Our target was a DUF465 domain-containing protein, with this sequence: MDTTSPSDIALKLAELRQQHRALDERIAQLAANAGDELEAKRLKRRKLQLKDCIARLESLLIPDEPA

We began from this antibody Fv, numbered sequentially along each chain: VH: QVQLQQSGPRLVRPSQTLSLTCAISGDSISTEFTYNSWIRQSPSRGLEWLGRTWYIFIFLDDYAVSVKSRITVNPDTSRNQFTLQLNSVTPEDTALYYCARSNGGDGGVDSPFEYWGQGTLVTVSS VL: QSALTQPASVSGSPGQSITISCTGTSSGDVNMDFVSWYQQHPDKAPKVLLYEVSSRPSGVSSRFSGSKSGNTASLTISGLQAEDQADYHCSSDLNTTEEVFGGGTKLTVL

Co-folded model of the target and the binder:
């Protein structure tokens, strides 16, 4: 049996969405300040990973909840 | 000190399922953003990434298109290991099979395959 | 027919520098910013030499260096030594969810 409830998924989604927003801000900061190009690429890759994770967790909520 | 130890049969008959196990010591299979992969190697095809299981709150999987219809990679948290199941094998599946682990921990987005099992030569033959 | 193309073999003499190339397909699906390089001696598992094109893990000799230009990543081995004779593999991401390896390059030290 799955040990994960819809409310636990929703809570984790909120955490991941916050992490994704934090990465957006950090990437923008690096770009605005001519920051380390390698670090920016690493953060962009992590952001893609988070986006993929979010999408997969959202698919476990059927149907989607109204915003 | 992460170590990967492989086990499983070395001979499988055509049309059967190839099953291999990779036990992890020194780290948890449930460490977030750490990929646990199966990779095989043959003289004619070189290294081929087959698929992975990895954890973020739940276990997710990704599979190479070439084997997606036949492969399953299953985590086992109680034994801290993961398995490969490859269905309907043919002689073309004869290869040296490796498990490998990449660690995406703090400071990196994706690490390379830093940890490898010892390899298991699997022959698919009548 | 891998999405990453490597030469089948290269050779060099002790003390020389050699370069092994790894070229992504023109489709652009392979992310060449995250190319890794592996060294593999006979009967052993691959060992990582470089990741993220040019980053070197602790314990890997500075004789190994990496670069990228356009869609081609390069592994350079300077001061070639007999123990460098091995197979060399590149890898990277394909389609964000898969990994792919090049066909491998056999380095012979003359």
């Amino acid at each position: 049996m799955d040990t994960t409830s819809p409310s636990d998924i929703a809570l984790k989604l909120a955490e991941l969405r916050q992490q994704h927003r934090a990465l957006d801000e950090r990437i923008a900061q690096l770009a605005a300040n001519a920051g380390d190009e390698l670090e920016a690429k690493r953060l962009k890759r992590r952001k893609l990973q988070l986006k993929d994770c979010i999408a997969r967790l959202e698919s476990l909520l059927i149907p989607d909840e109204p915003a | 000190q992460v170590q990967l130890q492989q086990s499983g049969p070395r001979l499988v008959r055509p049309s059967q399922t190839l099953s291999l196990t990779c036990a992890i010591s020194g780290d948890s299979i449930s460490t977030e953003f750490t990929y646990n992969s199966w990779i095989r190697q043959s003289p004619s095809r070189g290294l081929e990434w087959l698929g992975r299981t990895w954890y973020i709150f739940i276990f997710l999987d990704d599979y190479a298109v070439s084997v997606k219809s036949r492969i399953t990679v299953n985590p086992d948290t109680s034994r801290n290991q993961f398995t490969l199941q490859l269905n309907s094998v043919t002689p073309e599946d004869t290869a040296l099979y490796y498990c490998a682990r990449s660690n995406g921990g703090d400071g990196g987005v994706d690490s390379p395959f830093e940890y490898w099992g010892q390899g298991t030569l699997v022959t698919v033959s009548s | 027919q891998s999405a990453l193309t490597q030469p089948a073999s290269v050779s060099g003499s002790p003390g020389q520098s050699i370069t092994i190339s790894c070229t992504g397909t023109s489709s652009g699906d392979v992310n060449m910013d995250f190319v890794s390089w592996y060294q593999q001696h006979p009967d052993k598992a691959p060992k990582v030499l470089l990741y993220e094109v040019s980053s070197r893990p602790s314990g890997v000799s500075s004789r190994f260096s990496g670069s990228k230009s356009g869609n081609t990543a390069s592994l350079t081995i300077s001061g070639l030594q007999a123990e460098d004779q091995a197979d060399y593999h590149c890898s990277s991401d394909l389609n964000t969810t898969e990994e792919v390896f090049g066909g491998g390059t056999k380095l012979t030290v003359l």

Every structure here was predicted, and every binding outcome was computed from those models rather than measured.

## Candidate 1: heavy-chain Leu60→Asp

Compared with the starting design, our first parent, the binder carrying heavy-chain Leu60→Asp lost predicted affinity. This CDR-H2 leucine had rested against the target's Arg56. You might expect aspartate to pair with that arginine, but the complex could no longer be modelled reliably. Nonpolar contact with the arginine's stem may have mattered more.

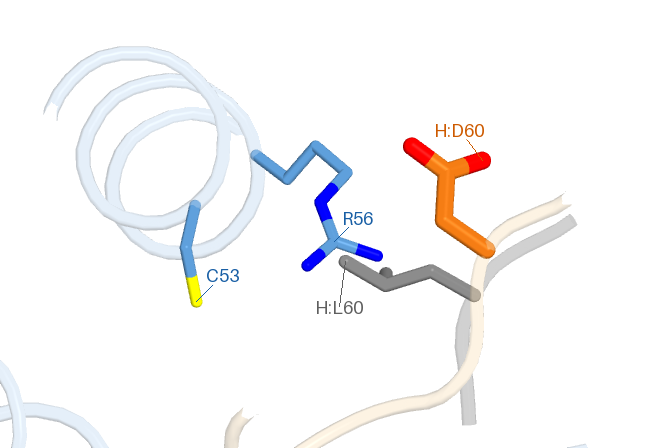
Heavy-chain Leu60→Asp is shown beside target Cys53 and Arg56, with the old side chain gray, the new one orange and target residues blue. Throughout, dashed lines are the polar contacts of just the one model drawn; the text goes by what most predictions agree on, which may be fewer bonds.

## Candidate 2: heavy-chain Phe57→Asp

Next came heavy-chain Phe57→Asp, also in CDR-H2. Predicted binding was greatly diminished. The ring had lain against the target's Thr4, Asp8, Ile9 and Lys12, and without it no trustworthy arrangement emerged. A negative charge probably sat poorly near target Ile9 and Asp8. The parent stayed.

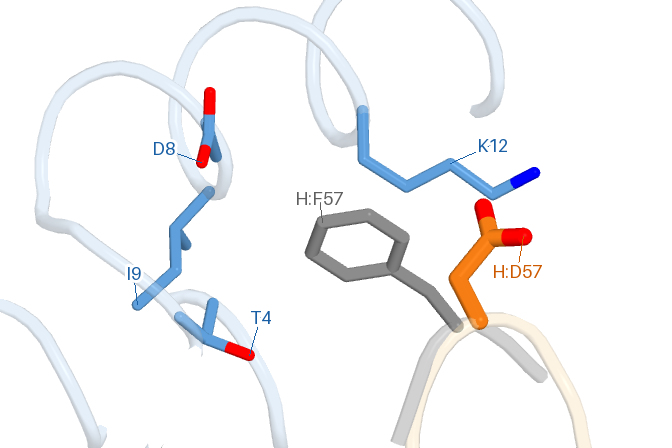
Heavy-chain Phe57→Asp is overlaid on the parent's pose, with target Thr4, Asp8, Ile9 and Lys12.

## Candidate 3: heavy-chain Phe33→Trp

Predicted affinity after heavy-chain Phe33→Trp improved, giving us a new parent. In CDR-H1, phenylalanine had touched the target's Gln49, Leu50 and Cys53; tryptophan kept the first two and traded Cys53 for Arg46. Light-chain Phe34 also reached target Arg42. The broader ring may have covered this helix better, outweighing a lost hydrogen bond between heavy-chain Tyr35 and target Gln49.

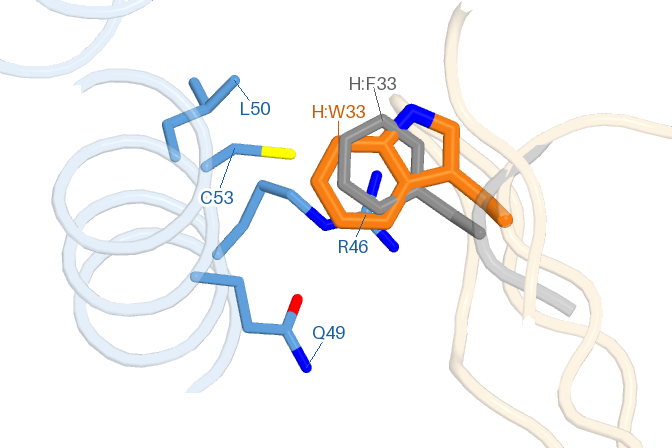
Heavy-chain Phe33→Trp appears with target Arg46, Gln49, Leu50 and Cys53.

## Candidate 4: heavy-chain Phe57→Val

Relative to the parent, the binder with heavy-chain Phe57→Val gained predicted affinity, and the swap was kept. Valine retained the contacts with target Asp8, Ile9 and Lys12, adding Leu57 and a backbone hydrogen bond to Thr4. Next door, heavy-chain Ile58 picked up target Thr4 and Leu60. A compact, nonpolar side chain apparently let the loop settle closer.

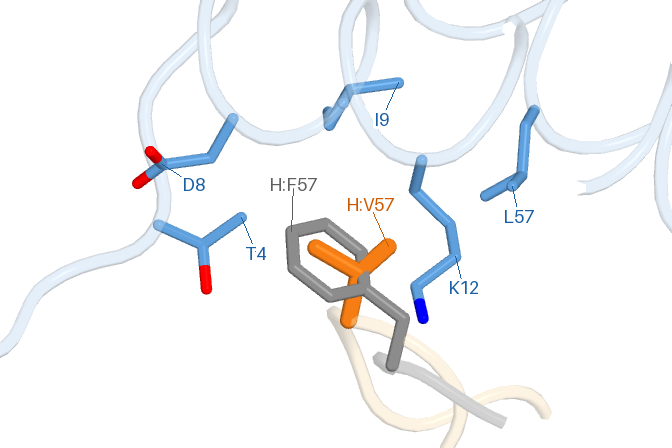
Heavy-chain Phe57→Val is drawn among target Thr4, Asp8, Ile9, Lys12 and Leu57.

## Candidate 5: heavy-chain Asp106→Glu

Here the swap was heavy-chain Asp106→Glu, in CDR-H3. Computed binding was essentially unaffected. Aspartate had only grazed the target's Arg46, and glutamate found no lasting partner, suggesting a peripheral position. Heavy-chain Val57 lost touch with target Ile9, and the parent was retained.

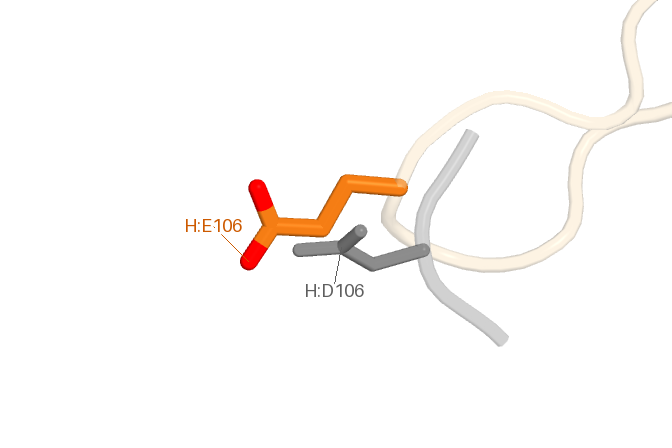
Heavy-chain Asp106→Glu is shown with no target residue near enough to draw.

## Candidate 6: heavy-chain Leu60→Ala

Expected affinity after heavy-chain Leu60→Ala was reduced. Alanine still touched the target's Arg56, though heavy-chain Val57 slipped away from target Ile9. Together with the aspartate result, this suggested that the position needed a sizeable nonpolar surface. Leucine stayed.

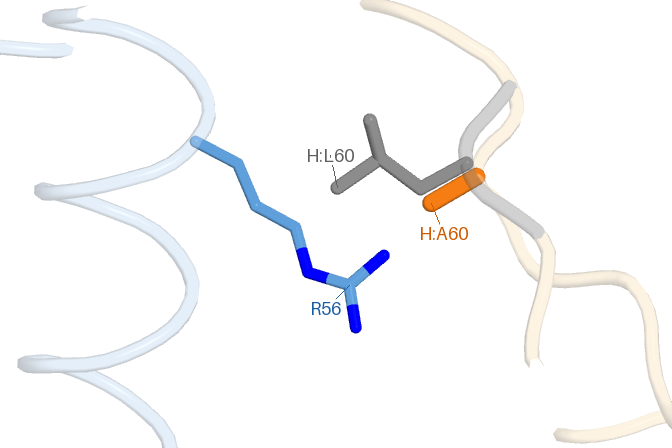
Heavy-chain Leu60→Ala appears beside target Arg56.

## Candidate 7: heavy-chain Val57→His

Against the parent, the binder carrying heavy-chain Val57→His showed a large loss of predicted affinity. Of valine's target partners, histidine kept only Lys12, and heavy-chain Ile58 lost target Thr4 as well. Since phenylalanine had been workable here, size alone seemed an unlikely cause; as with aspartate, polarity probably hurt. The swap was dropped.

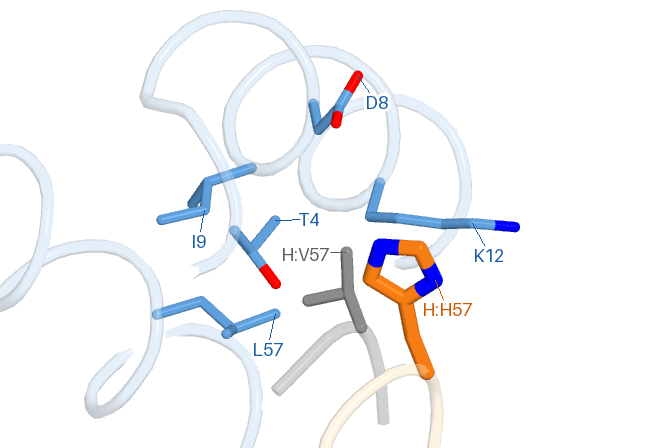
Heavy-chain Val57→His is shown with target Thr4, Asp8, Ile9, Lys12 and Leu57.

## Candidate 8: heavy-chain Trp54→Phe and Ile56→Val

This candidate combined heavy-chain Trp54→Phe and Ile56→Val in CDR-H2. Predicted binding was enhanced, and both went forward. Tryptophan had touched the target's Cys53, whereas phenylalanine made no persistent contact. Valine kept target Lys12 and Cys53 but gave up Leu16. These lost contacts did not explain the gain, and neither swap could be credited alone.

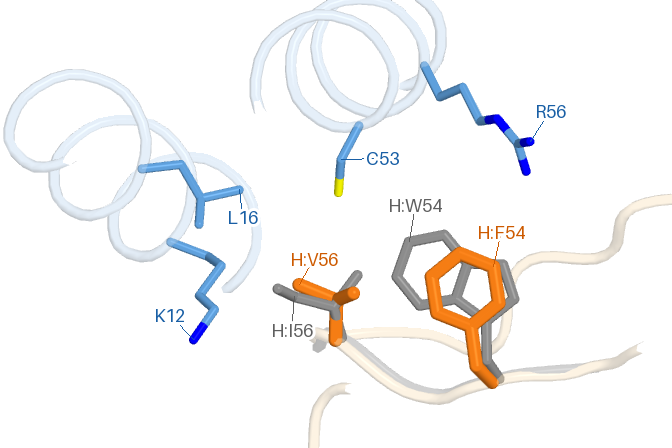
Heavy-chain Trp54→Phe and Ile56→Val appear with target Lys12, Leu16, Cys53 and Arg56.

## Candidate 9: heavy-chain Asp106→Pro and light-chain Thr96→Val

Modelled affinity after heavy-chain Asp106→Pro and light-chain Thr96→Val was about the same. Proline leaned on the target's Arg46 and Leu50, where aspartate had hardly made contact. In CDR-L3, valine met target Leu48 instead of Gln49. The new nonpolar contacts brought no clear net benefit, and neither swap was kept.

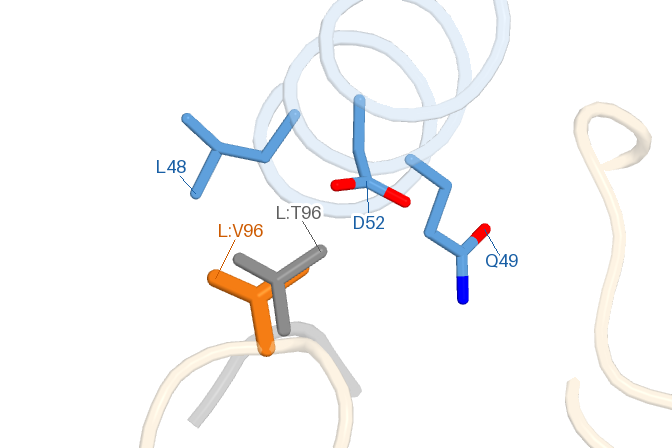
Light-chain Thr96→Val is drawn beside target Leu48, Gln49 and Asp52.

## Candidate 10: heavy-chain Trp33→Ile and light-chain Asp33→Asn

Compared with the parent, the binder with heavy-chain Trp33→Ile and light-chain Asp33→Asn had far lower predicted affinity. Tryptophan had by now been covering target Arg46, Leu50 and Cys53; isoleucine merely brushed the last two. In CDR-L1, asparagine stayed against target Lys41 without aspartate's salt bridge, and light-chain Glu52 lost its bridge to target Arg42. Both lost surface and lost charge pairing could have contributed. The parent stood.

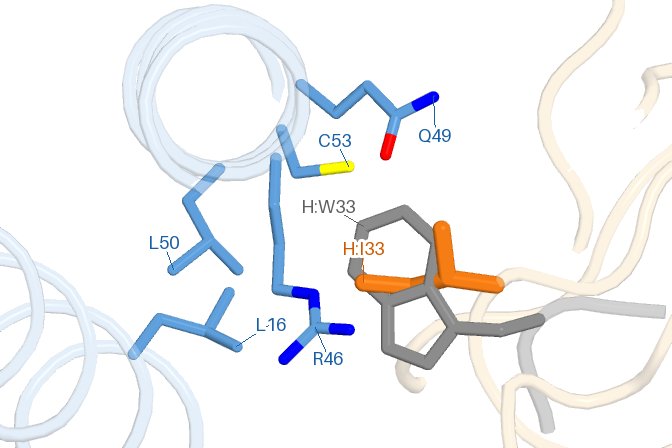
Heavy-chain Trp33→Ile is shown with target Leu16, Arg46, Gln49, Leu50 and Cys53.

## Candidate 11: heavy-chain Val56→Leu and light-chain Asp33→Thr

Then came heavy-chain Val56→Leu with light-chain Asp33→Thr. Predicted binding was largely unaffected, so neither was adopted. Leucine added target Leu16 to Lys12 and Cys53, while threonine touched target Lys41 without a salt bridge. Either that bridge was dispensable or extra packing compensated. This hinted, without proving it, that losing tryptophan had driven the previous candidate's drop.

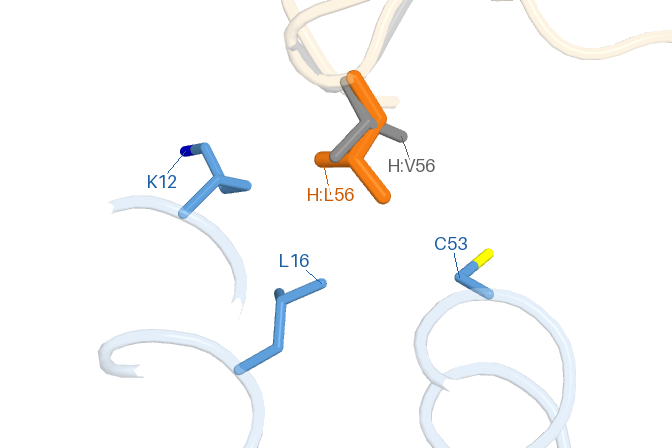
Heavy-chain Val56→Leu appears with target Lys12, Leu16 and Cys53.

## Candidate 12: light-chain Thr96→Val

Computed affinity after light-chain Thr96→Val alone was practically unchanged. Threonine had contacted target Gln49; valine added Leu48 and Asp52, and heavy-chain Gly104 gained a backbone hydrogen bond to target Gln49. This partly polar patch seemed to accept either of these similarly shaped residues, and threonine remained.

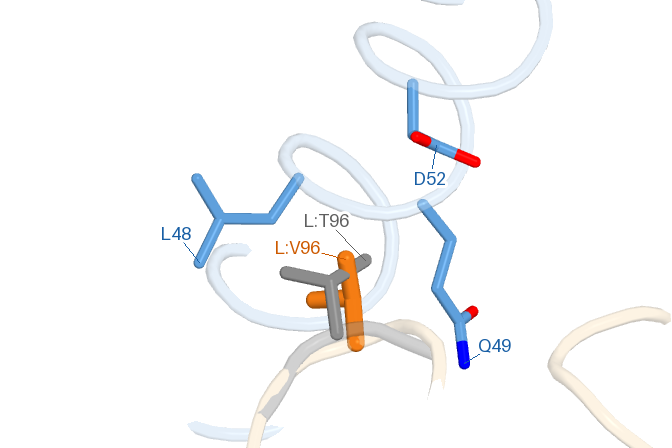
Light-chain Thr96→Val is shown against target Leu48, Gln49 and Asp52.

## Candidate 13: light-chain Phe34→Leu

Relative to the parent, the binder carrying light-chain Phe34→Leu lost predicted affinity. The CDR-L1 ring had spanned the target's Lys41, Arg42 and Arg45, but leucine reached only Arg45. Aromatic faces suit long, positively charged side chains, so hydrophobicity alone was probably insufficient. Phenylalanine stayed.

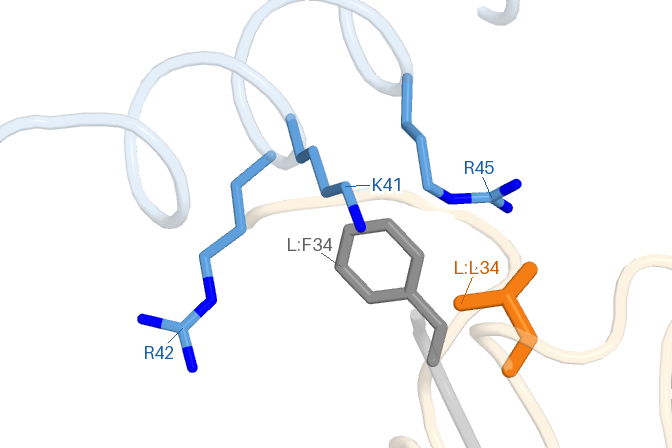
Light-chain Phe34→Leu is drawn with target Lys41, Arg42 and Arg45.

## Candidate 14: heavy-chain Ile58→Phe

Back in CDR-H2, heavy-chain Ile58→Phe was examined. Modelled binding was sharply diminished. The ring kept target Leu57 but exchanged Thr4 for Met1, and the binder shifted. Despite some new contacts, heavy-chain Glu32 lost its salt bridge to target Lys12, heavy-chain Val56 left that same lysine, and heavy-chain Trp33 left target Cys53. The ring was probably too bulky, and it was not kept.

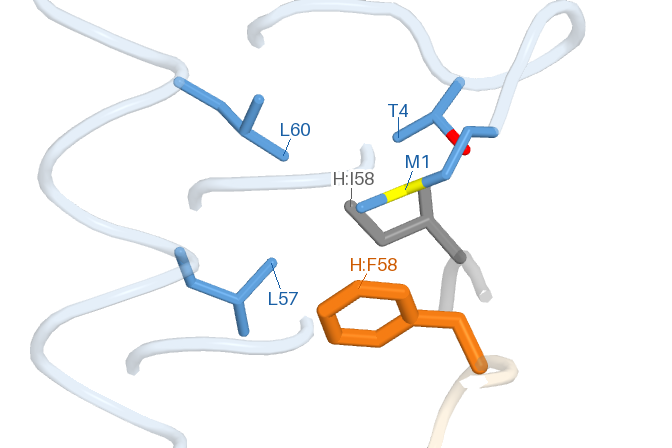
Heavy-chain Ile58→Phe appears among target Met1, Thr4, Leu57 and Leu60.

## Candidate 15: heavy-chain Asp110→Glu and light-chain Glu52→Lys

Predicted affinity after heavy-chain Asp110→Glu and light-chain Glu52→Lys fell. In CDR-H3, aspartate had only skimmed target Arg45, whereas glutamate formed salt bridges with Arg45 and Arg46. In CDR-L2, however, lysine replaced a salt bridge to target Arg42 with a backbone hydrogen bond. Light-chain Asp33 and Phe34 also lost target Lys41. Positive charge facing a basic patch was a plausible cause, though the swaps were never separated. Both were discarded.

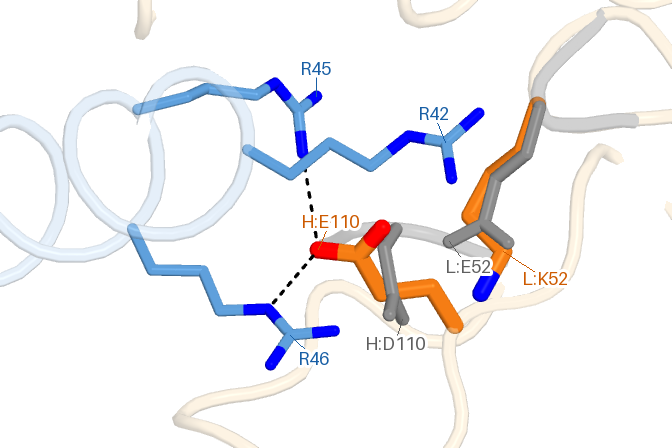
Heavy-chain Asp110→Glu and light-chain Glu52→Lys are shown with target Arg42, Arg45 and Arg46, the parent overlaid on the new pose.

## Candidate 16: heavy-chain Ile58→Leu

Beside the parent, the binder with heavy-chain Ile58→Leu showed no real change in expected affinity. Leucine touched target Leu60 instead of Thr4 and Leu57, and heavy-chain Gly104 gained a backbone hydrogen bond to target Gln49. An aliphatic residue of equal size apparently fitted where the ring had not. Isoleucine was retained.

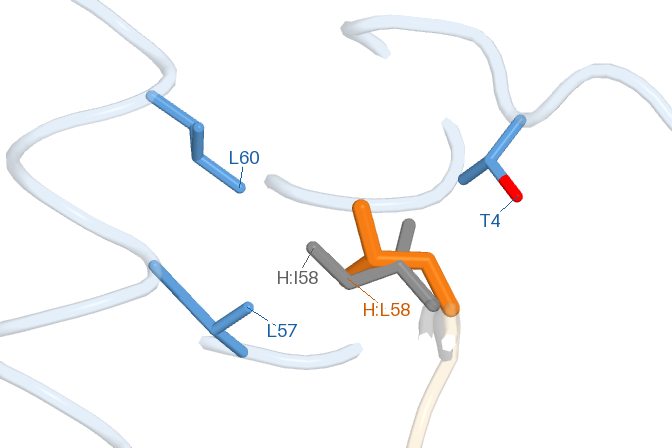
Heavy-chain Ile58→Leu is drawn with target Thr4, Leu57 and Leu60.

## Candidate 17: light-chain Phe34→Asp

Here the swap was light-chain Phe34→Asp. Predicted binding was diminished, and the parent held. Despite its complementary charge, aspartate formed no salt bridge, keeping target Arg45 but losing Lys41 and Arg42, just as leucine had. Both results pointed to the value of the ring's broad face.

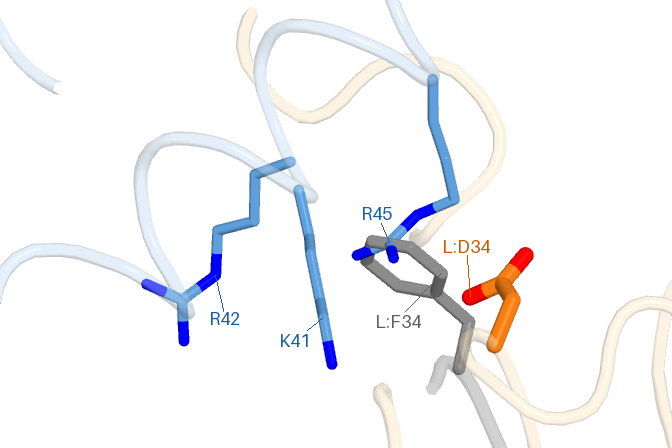
Light-chain Phe34→Asp appears beside target Lys41, Arg42 and Arg45.

## What the predictions favored

The best design overall was candidate 8, carrying heavy-chain Phe33→Trp, Trp54→Phe, Ile56→Val and Phe57→Val. Its interface was modelled with confidence, and it was predicted to bind far better than the starting design.

Its sequence was: VH: QVQLQQSGPRLVRPSQTLSLTCAISGDSISTEWTYNSWIRQSPSRGLEWLGRTFYVVIFLDDYAVSVKSRITVNPDTSRNQFTLQLNSVTPEDTALYYCARSNGGDGGVDSPFEYWGQGTLVTVSS VL: QSALTQPASVSGSPGQSITISCTGTSSGDVNMDFVSWYQQHPDKAPKVLLYEVSSRPSGVSSRFSGSKSGNTASLTISGLQAEDQADYHCSSDLNTTEEVFGGGTKLTVL

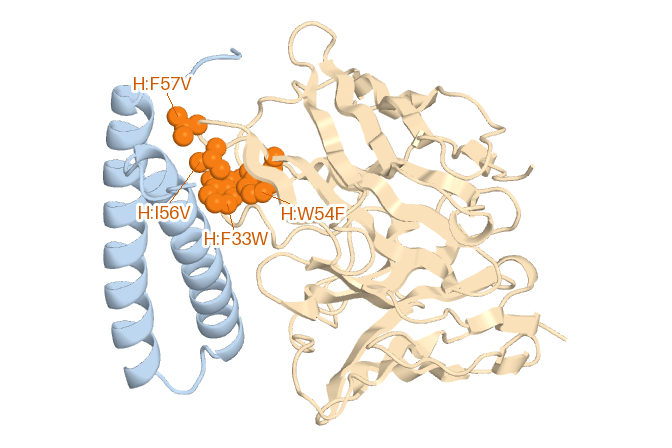
The whole final complex is shown with the target pale blue, the binder pale orange and side chains that differ from the start as orange spheres.

So what did this target want? On the heavy chain, the predictions favored nonpolar side chains of well-matched size: a broad tryptophan at 33 over target Arg46, Leu50 and Cys53, a compact valine at 57 near target Ile9 and Leu57, isoleucine or leucine at 58, and leucine at 60 against target Arg56. Heavy-chain Phe54 and Val56 were favored as a pair.

On the light chain, they favored an aromatic ring at 34 across target Lys41, Arg42 and Arg45. Light-chain Asp33, Glu52 and Asp93 paired with those basic residues, while heavy-chain Glu32 and Asp62 paired with target Lys12 and Arg56, although none of these acids was tested alone.

The predictions argued against polar or charged residues at heavy-chain 57, a bulky ring at heavy-chain 58, small or acidic residues at heavy-chain 60, and removing the ring at light-chain 34. Less certainly, they disfavored isoleucine at heavy-chain 33 and positive charge at light-chain 52. Extra contacts at heavy-chain 106 and light-chain 96 brought no clear predicted gain.